The binder covers a patch of neighbouring strands and loops, where charged and nonpolar side chains mingle, on an allene oxide cyclase barrel-like domain-containing protein from Bacteria candidate phyla. The binder is a nanobody, numbered sequentially along its chain. However plausible they seem, all structures and binding effects here are computed, not measured.

Target: MREVVFALEFRGAAGPVPGSPSERQARSTAPSQTLSPVLGGDGVRARVEPVEGERAVLQSRVERFGDGSFVEDGTIAYGSAGSVTFETLGRGWVGPAPVPGWVVGGVVWTITRGDGAFTGARGIITSNFTVGADGVVIDDHVARLYLP

Starting binder: QVQLQESGGGTVQPGGSLKLSCSAAPELIKGLKSMGWFRQAPGQEREFVAGINLRYGYTYYADSVKGRFTISRDNAMNAVYLQMNSVKAEDTAVYYCAAGERASFWRSPSRYEYWGQGTQVTVSS

Predicted structure:
């Protein structure tokens, strides 16, 4: 198997699931991009710059347990080449951010299925996210995939 | 044929204890990643009680039972148990064992592929 490691920043939102009052559904997208830290005398400046290429689309379901923990499963389509399906390893966490009205959180996902170019994929995705006061989700992934 | 089998239901006084068991068929065990308990009182929807991740042992509890109920697993991986302590009248229900092929544990009943037939628990003074 070959290893592919990359970062992508997704943006999106979540809403209710009809007929499932304990669940939320989410949709986020990411263009082809670079995500680079720039280190200098003034500290760290992170840059997300679009590049030529296709978009990724994430669709998921989320259920919170009331103690700050949650679970999530879903799919990520990486352009037209194919997709991966994932589920939560353990539990995710979400809590108050230092910015009033915002929350931050993180979760580890394992790859359970792939299709197209991702057939037989395994791996881990970590999600590090914020939800702003306006409800917008910014979700920074680091993926480590193993492709046959 | 029954793929999940509950046992241990019965009548118990308020404040008492009861232990429920759920056995999974051996051919089913290999594919399961989560097991747990739901309950249904008359006129109510089926609600999540407790769940366990079969590989890593993470446990999940409804707020209404947290601190009173404990889910555990047989080391042979053939059964799960629900230890019910400090029971209350509102715990009266039919308790269903549920199991799924996903590792993540959800409160939604639609997430589980396998169900037992149920066992009655009645809390009465």
């Amino acid at each position: 198997m070959r290893e592919v490691v990359f970062a992508l920043e997704f943006r999106g939102a979540a809403g209710p699931v009809p007929g499932s009052p304990s669940e939320r559904q989410a949709r986020s997208t990411a263009p082809s991009q670079t995500l680079s830290p720039v280190l200098g005398g003034d500290g760290v400046r992170a840059r997300v710059e679009p590049v030529e290429g296709e978009r990724a689309v994430l669709q998921s379901r989320v259920e919170r347990f009331g103690d700050g923990s949650f679970v999530e499963d879903g799919t990520i389509a990486y352009g037209s080449a194919g997709s991966v399906t994932f589920e939560t390893l353990g539990r995710g966490w979400v809590g108050p951010a230092p910015v009033p009205g915002w929350v931050v959180g993180g979760v580890v996902w394992t790859i359970t299925r792939g299709d197209g170019a991702f057939t037989g994929a395994r791996g881990i995705i970590t999600s590090n996210f914020t939800v702003g006061a306006d409800g917008v989700v910014i979700d920074d992934h680091v993926a480590r995939l193993y492709l046959p | 044929q029954v793929q999940l089998q509950e046992s241990g239901g019965g009548t118990v006084q308020p404040g008492g204890s009861l232990k429920l068991s759920c056995s999974a068929a051996p051919e089913l065990i290999k594919g399961l990643k989560s097991m747990g308990w739901f309950r249904q009182a008359p006129g109510q929807e089926r609600e999540f009680v407790a769940g366990i991740n079969l590989r890593y042992g993470y446990t999940y509890y409804a707020d209404s039972v947290k601190g009173r109920f404990t889910i555990s697993r047989d080391n042979a991986m053939n059964a799960v148990y629900l230890q019910m302590n400090s029971v209350k009248a509102e715990d009266t229900a039919v308790y269903y064992c549920a199991a799924g092929e996903r590792a993540s544990f959800w409160r939604s009943p639609s997430r589980y592929e396998y169900w037992g037939q149920g066992t009655q628990v009645t809390v009465s003074s």

Each round changes the binder and is compared with the best design so far, initially this one.

## Round 1

Arg107, in CDR3, lies against target Glu63 and Phe65 and hydrogen-bonds to Glu63 through its backbone. Is binding preserved, improved, or reduced following Arg107Gly?

Prediction: Reduced. The variant cannot be placed reliably. Glycine probably sacrifices side-chain packing and loosens the loop.

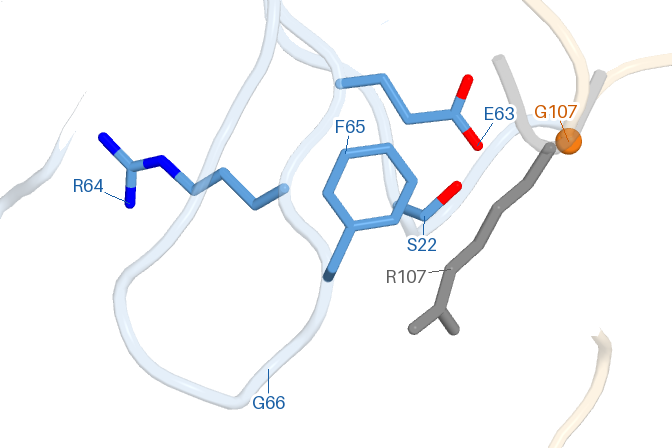
Arg107Gly near target Glu63 and Phe65, with the old side chain gray, the new residue orange and the target blue. Each close-up shows one of several predicted models, with close polar atoms joined by dashes; the text counts only contacts that most of the models share.

## Round 2

Tyr56, in CDR2, touches target Leu89, while Arg111, in CDR3, forms salt bridges with target Glu23 and Asp73. Does Tyr56Leu + Arg111Trp enhance binding?

Prediction: No, it reduces binding. Tryptophan cannot pair with those acids, though either change could be responsible.

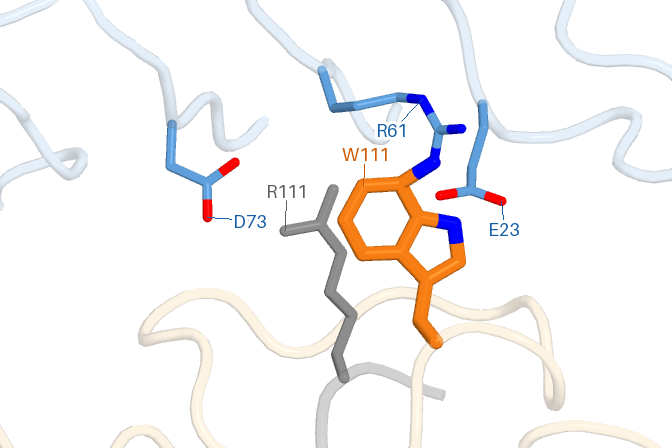
Arg111Trp near target Glu23, Arg61 and Asp73.

## Round 3

Ser108, in CDR3, hydrogen-bonds to target Glu23 and, through its backbone, Glu63; Tyr56 meets target Leu89. Does Tyr56His + Ser108Asn weaken the interaction?

Prediction: Yes, it weakens it. Histidine may suit leucine less well, or asparagine may misalign serine's bonds.

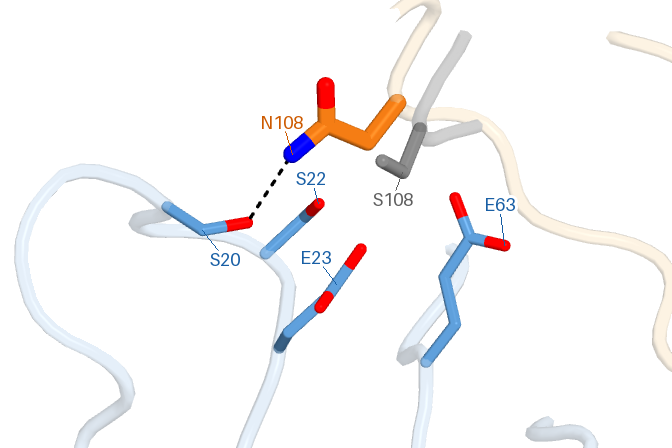
Ser108Asn near target Glu23 and Glu63.

## Round 4

Tyr58, in CDR2, rests on target Gly90, and Arg111 pairs with target Glu23 and Asp73. How does binding fare following Tyr58Phe + Arg111Thr?

Prediction: Reduced. Losing arginine's charge and reach seems likelier to matter than losing a hydroxyl, but neither is tested alone.

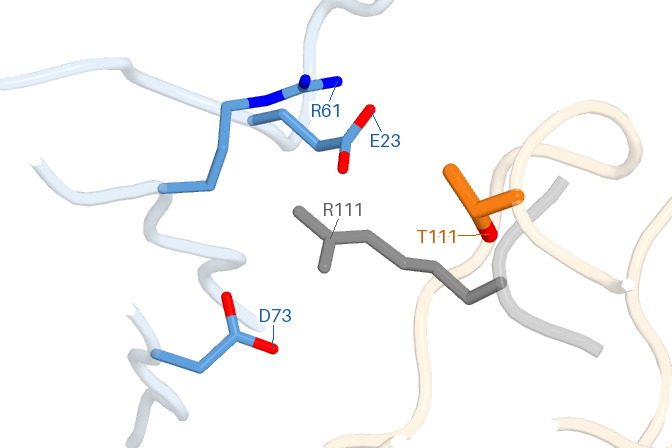
Arg111Thr near target Glu23, Arg61 and Asp73.

## Round 5

In CDR3, Gly100 makes no lasting target contact, and Ala103 hydrogen-bonds through its backbone to target Glu87. Does Gly100Ser + Ala103Ile enhance binding?

Prediction: Yes, it enhances binding, and both changes carry forward. Ile103 keeps the bond and adds packing against Glu87, which also gains contact with binder Arg102 and a backbone hydrogen bond from binder Ser104. Isoleucine may seat the loop along this strand, while Ser100, still off the target, may stiffen it.

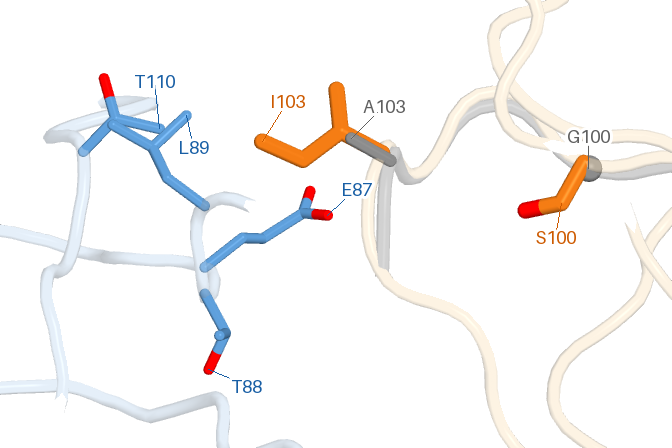
Ala103Ile and Gly100Ser, with target Glu87, Thr88, Leu89 and Thr110.

## Round 6

Tyr58 touches target Gly90, and Ile103 lies along target Glu87. Does Tyr58Phe + Ile103Ala weaken the interaction?

Prediction: Yes, it weakens it. Ser100 remains, so this fits a role for isoleucine's bulk, although Tyr58Phe clouds the comparison.

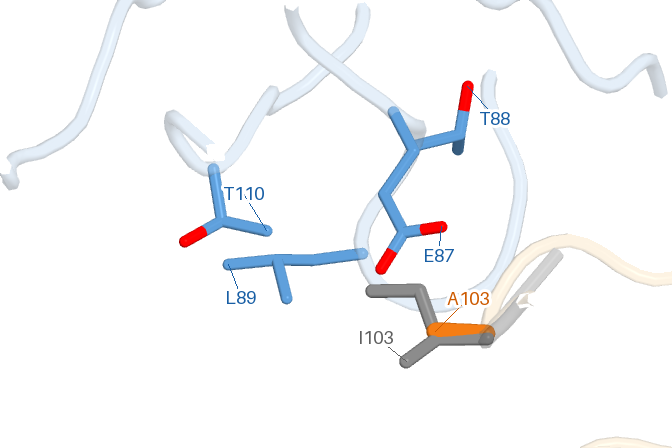
Ile103Ala near target Glu87 and Thr110.

## Round 7

Arg107 now contacts target Glu63, Arg64 and Phe65, and Ser108 bonds to target Glu23 and Glu63. Is binding preserved, improved, or reduced following Arg107Tyr + Ser108Tyr?

Prediction: Greatly reduced. Adjacent aromatic rings may crowd a stretch whose backbone must approach Glu63 closely.

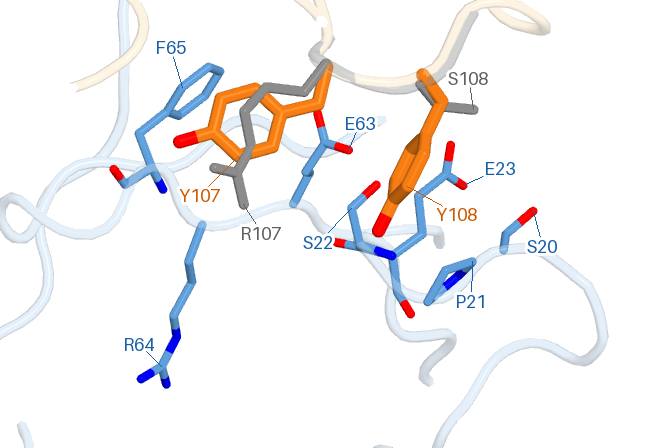
Arg107Tyr + Ser108Tyr overlaid on the earlier pose, near target Glu23, Glu63 and Phe65.

## Round 8

In CDR3, Ser104 touches target Val71 and bonds to Glu87 and Thr88. Trp106 spreads across target Glu23, Arg61 to Glu63, and Val71 to Asp73. Does Ser104His + Trp106Asn enhance binding?

Prediction: No, it reduces binding sharply. Histidine may be too large for its site and asparagine too small.

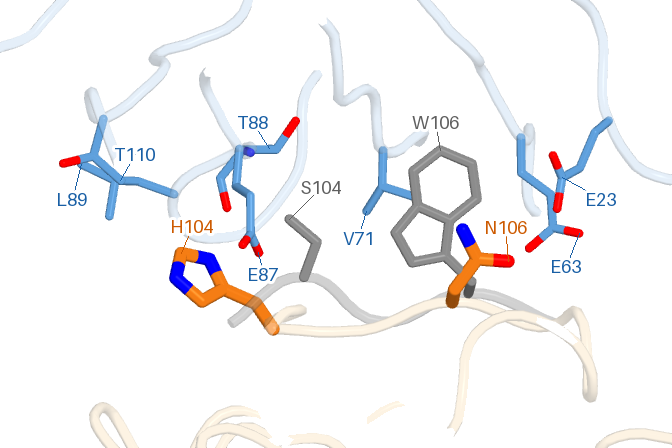
Ser104His + Trp106Asn overlaid on the earlier pose, near target Glu63, Val71 and Thr88.

## Round 9

Ser104 bonds to the backbone of target Thr88, and Ser108 to target Glu23. Does Ser104Gly + Ser108Glu weaken the interaction?

Prediction: Yes, severely. Glycine removes a hydroxyl, and glutamate brings negative charge toward target acids; either could do the damage.

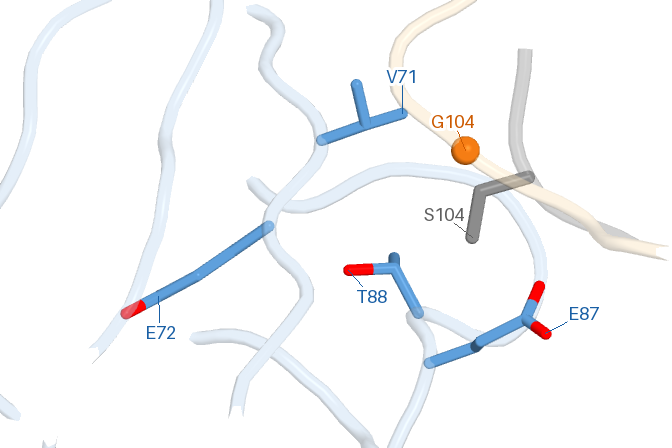
Ser104Gly overlaid on the earlier pose, near target Val71, Glu87 and Thr88.

## Round 10

Trp106 covers the target strands bearing Val62 and Val71. What happens to binding following Trp106Asn alone?

Prediction: Greatly reduced. Asparagine presumably cannot replace the ring's broad packing surface. This change suffices to explain round 8, leaving Ser104His unjudged.

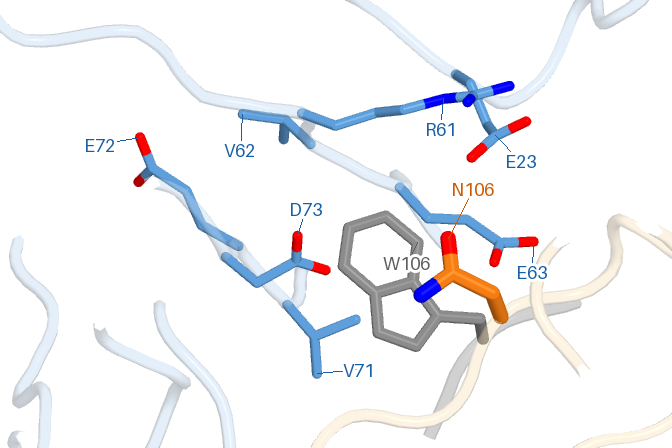
Trp106Asn near target Arg61, Val62, Glu63, Val71 and Asp73.

## Round 11

Tyr60, in CDR2, bonds to the backbone of target Gly90 and leans on Arg91. Phe105, in CDR3, grazes target Phe65 and Val71. Does Tyr60Glu + Phe105Tyr enhance binding?

Prediction: No, it reduces binding sharply. No dependable pose emerges to show which change is at fault.

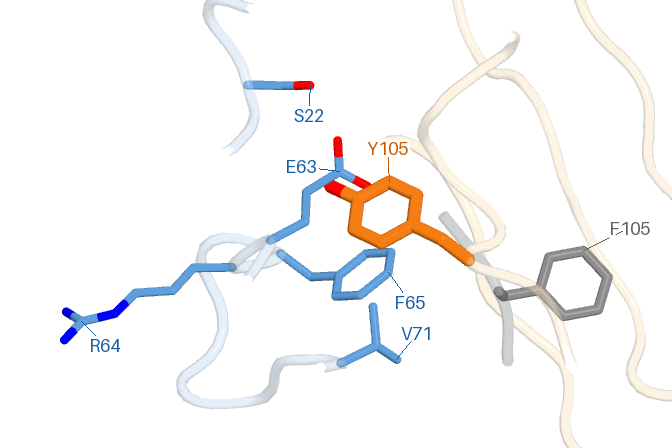
Phe105Tyr overlaid on the earlier pose, near target Phe65 and Val71.

## Round 12

Phe105 only brushes target Phe65 and Val71. Does Phe105Tyr alone weaken the interaction?

Prediction: Yes, severely, enough to account for round 11. Such light contacts do not explain this; perhaps the added hydroxyl is buried without room or a partner.

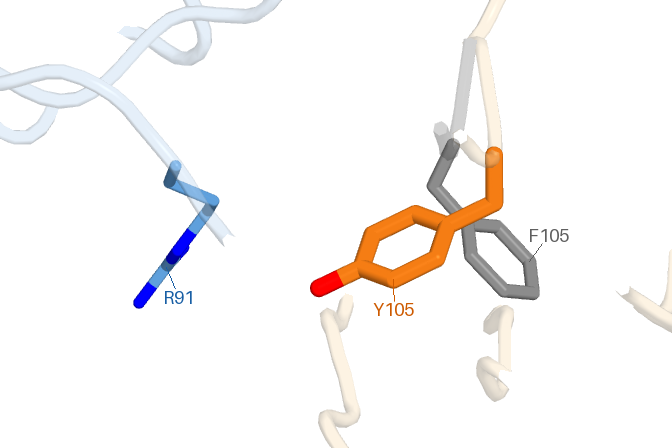
Phe105Tyr with target Arg91.

## Round 13

Tyr60 contacts target Gly90 and Arg91. Is binding preserved, improved, or reduced following Tyr60Asp?

Prediction: Roughly preserved, and the change is not kept. Asp60 forms a salt bridge with Arg91, which binder Phe105 now also contacts. Binder Arg111 gains packing against target Arg61, while binder Arg107 loses its bond to target Arg64. The gains seem to offset the losses.

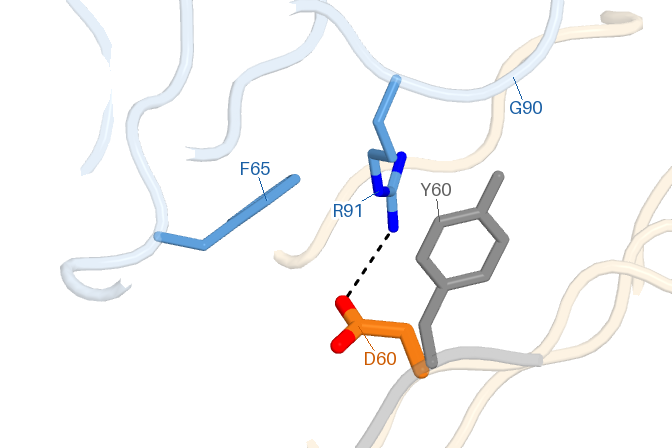
Tyr60Asp near target Phe65, Gly90 and Arg91.

## Round 14

Tyr60 bonds to target Gly90, and Arg111 pairs with target Glu23 and Asp73. Does Tyr60Ile + Arg111Asn enhance binding?

Prediction: No, it reduces binding sharply. Isoleucine offers neither tyrosine's hydrogen bond nor aspartate's charge, and asparagine cannot form salt bridges. Their shares are unknown.

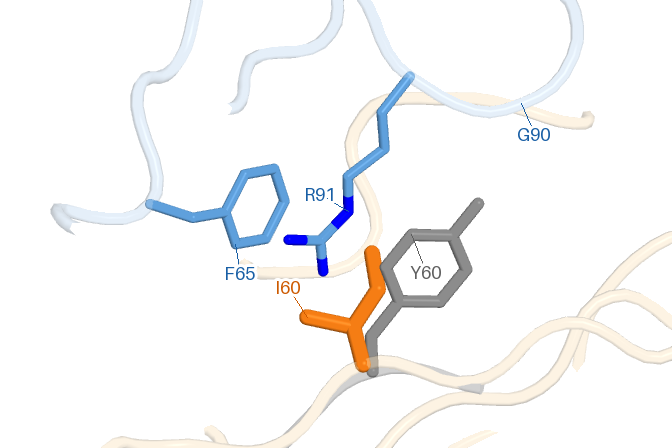
Tyr60Ile overlaid on the earlier pose, near target Gly90 and Arg91.

## Round 15

Ser34, in CDR1, has no persistent target contact. Does Ser34Asn weaken the interaction?

Prediction: No, the interaction tightens, and the change is kept. Asn34 also stays off the target. Binder Tyr58 loses contact with target Gly90, binder Arg102 with target Glu87, and framework Lys66 its salt bridge with target Asp67. The contacts do not explain the gain; an effect on loop shape is possible.

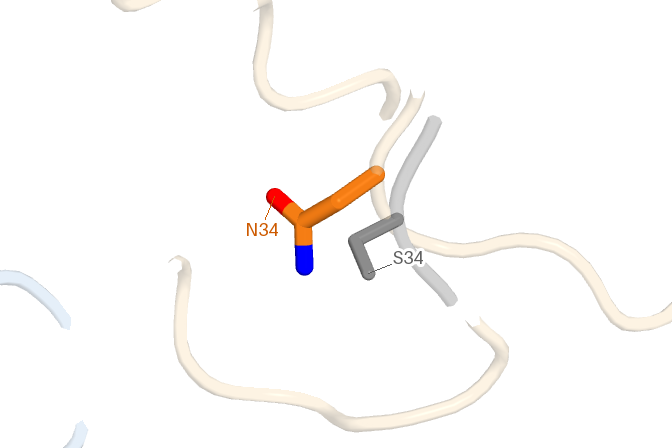
Ser34Asn, with no target residue close enough to draw.

## Round 16

Arg111 pairs with target Glu23 and Asp73 and lies against the like-charged target Arg61. Is binding preserved, improved, or reduced following Arg111Ala?

Prediction: Greatly reduced. Arginine's salt bridges and packing apparently outweigh any repulsion, consistent with the setbacks in every paired change involving it.

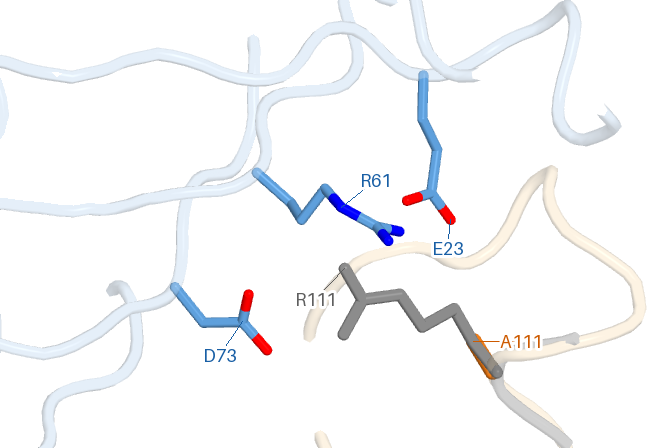
Arg111Ala overlaid on the earlier pose, near target Glu23, Arg61 and Asp73.

## Round 17

Phe105 now rests on target Phe65, while Tyr112, also in CDR3, makes no steady contact. Does Phe105Met + Tyr112Trp enhance binding?

Prediction: Yes, it enhances binding, and both changes are kept. Met105 settles against target Gly90, Trp112 stays off the target, and binder Arg107 nears the like-charged target Arg91. Flexible, nonpolar methionine may fit where tyrosine could not, though Trp112 may contribute indirectly.

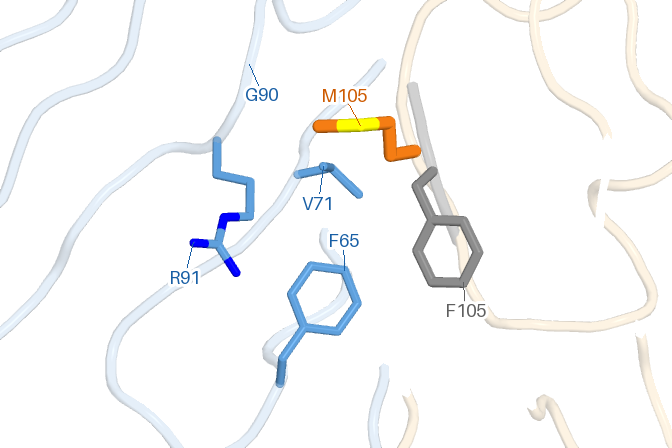
Phe105Met near target Phe65, Val71, Gly90 and Arg91.

## What this target wants

The best design overall carries Ser34Asn + Gly100Ser + Ala103Ile + Phe105Met + Tyr112Trp. It is predicted to bind far better than the start, with moderate confidence in the modelled interface.

Final binder: QVQLQESGGGTVQPGGSLKLSCSAAPELIKGLKNMGWFRQAPGQEREFVAGINLRYGYTYYADSVKGRFTISRDNAMNAVYLQMNSVKAEDTAVYYCAASERISMWRSPSRWEYWGQGTQVTVSS

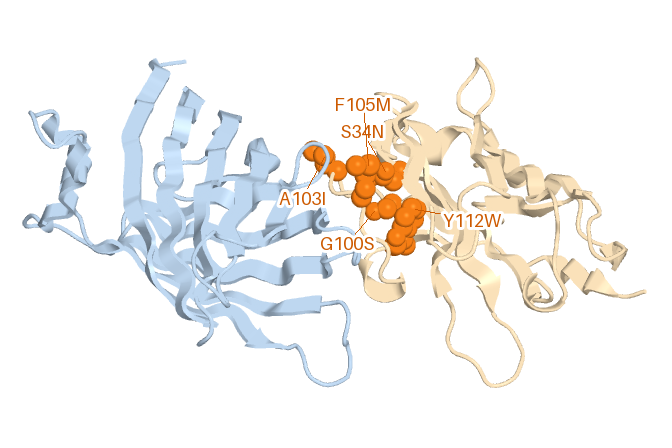
The final complex, target pale blue and binder pale orange, with side chains that differ from the start as orange spheres.

The predictions favor an interface carried by CDR3. Binder Trp106 supplies a broad ring across the target strands, and Arg102 a positive charge for target Asp73. Arginine is also favored at binder position 111, although in the final model it lies against target Arg61 without its earlier salt bridges.

Paired changes suggest, less firmly, a branched nonpolar residue at binder position 103 against target Glu87, methionine at 105, small hydrogen-bonding serines at 104 and 108, and a long arginine at 107 over target Phe65. Away from the interface, Asn34 is favored, while Ser100 and Trp112 are never tested alone. Binder position 60 tolerates tyrosine or aspartate.

The predictions argue against shrinking binder Trp106, Arg107 or Arg111, against tyrosine at 105 and, more tentatively, against bulk or negative charge at 108.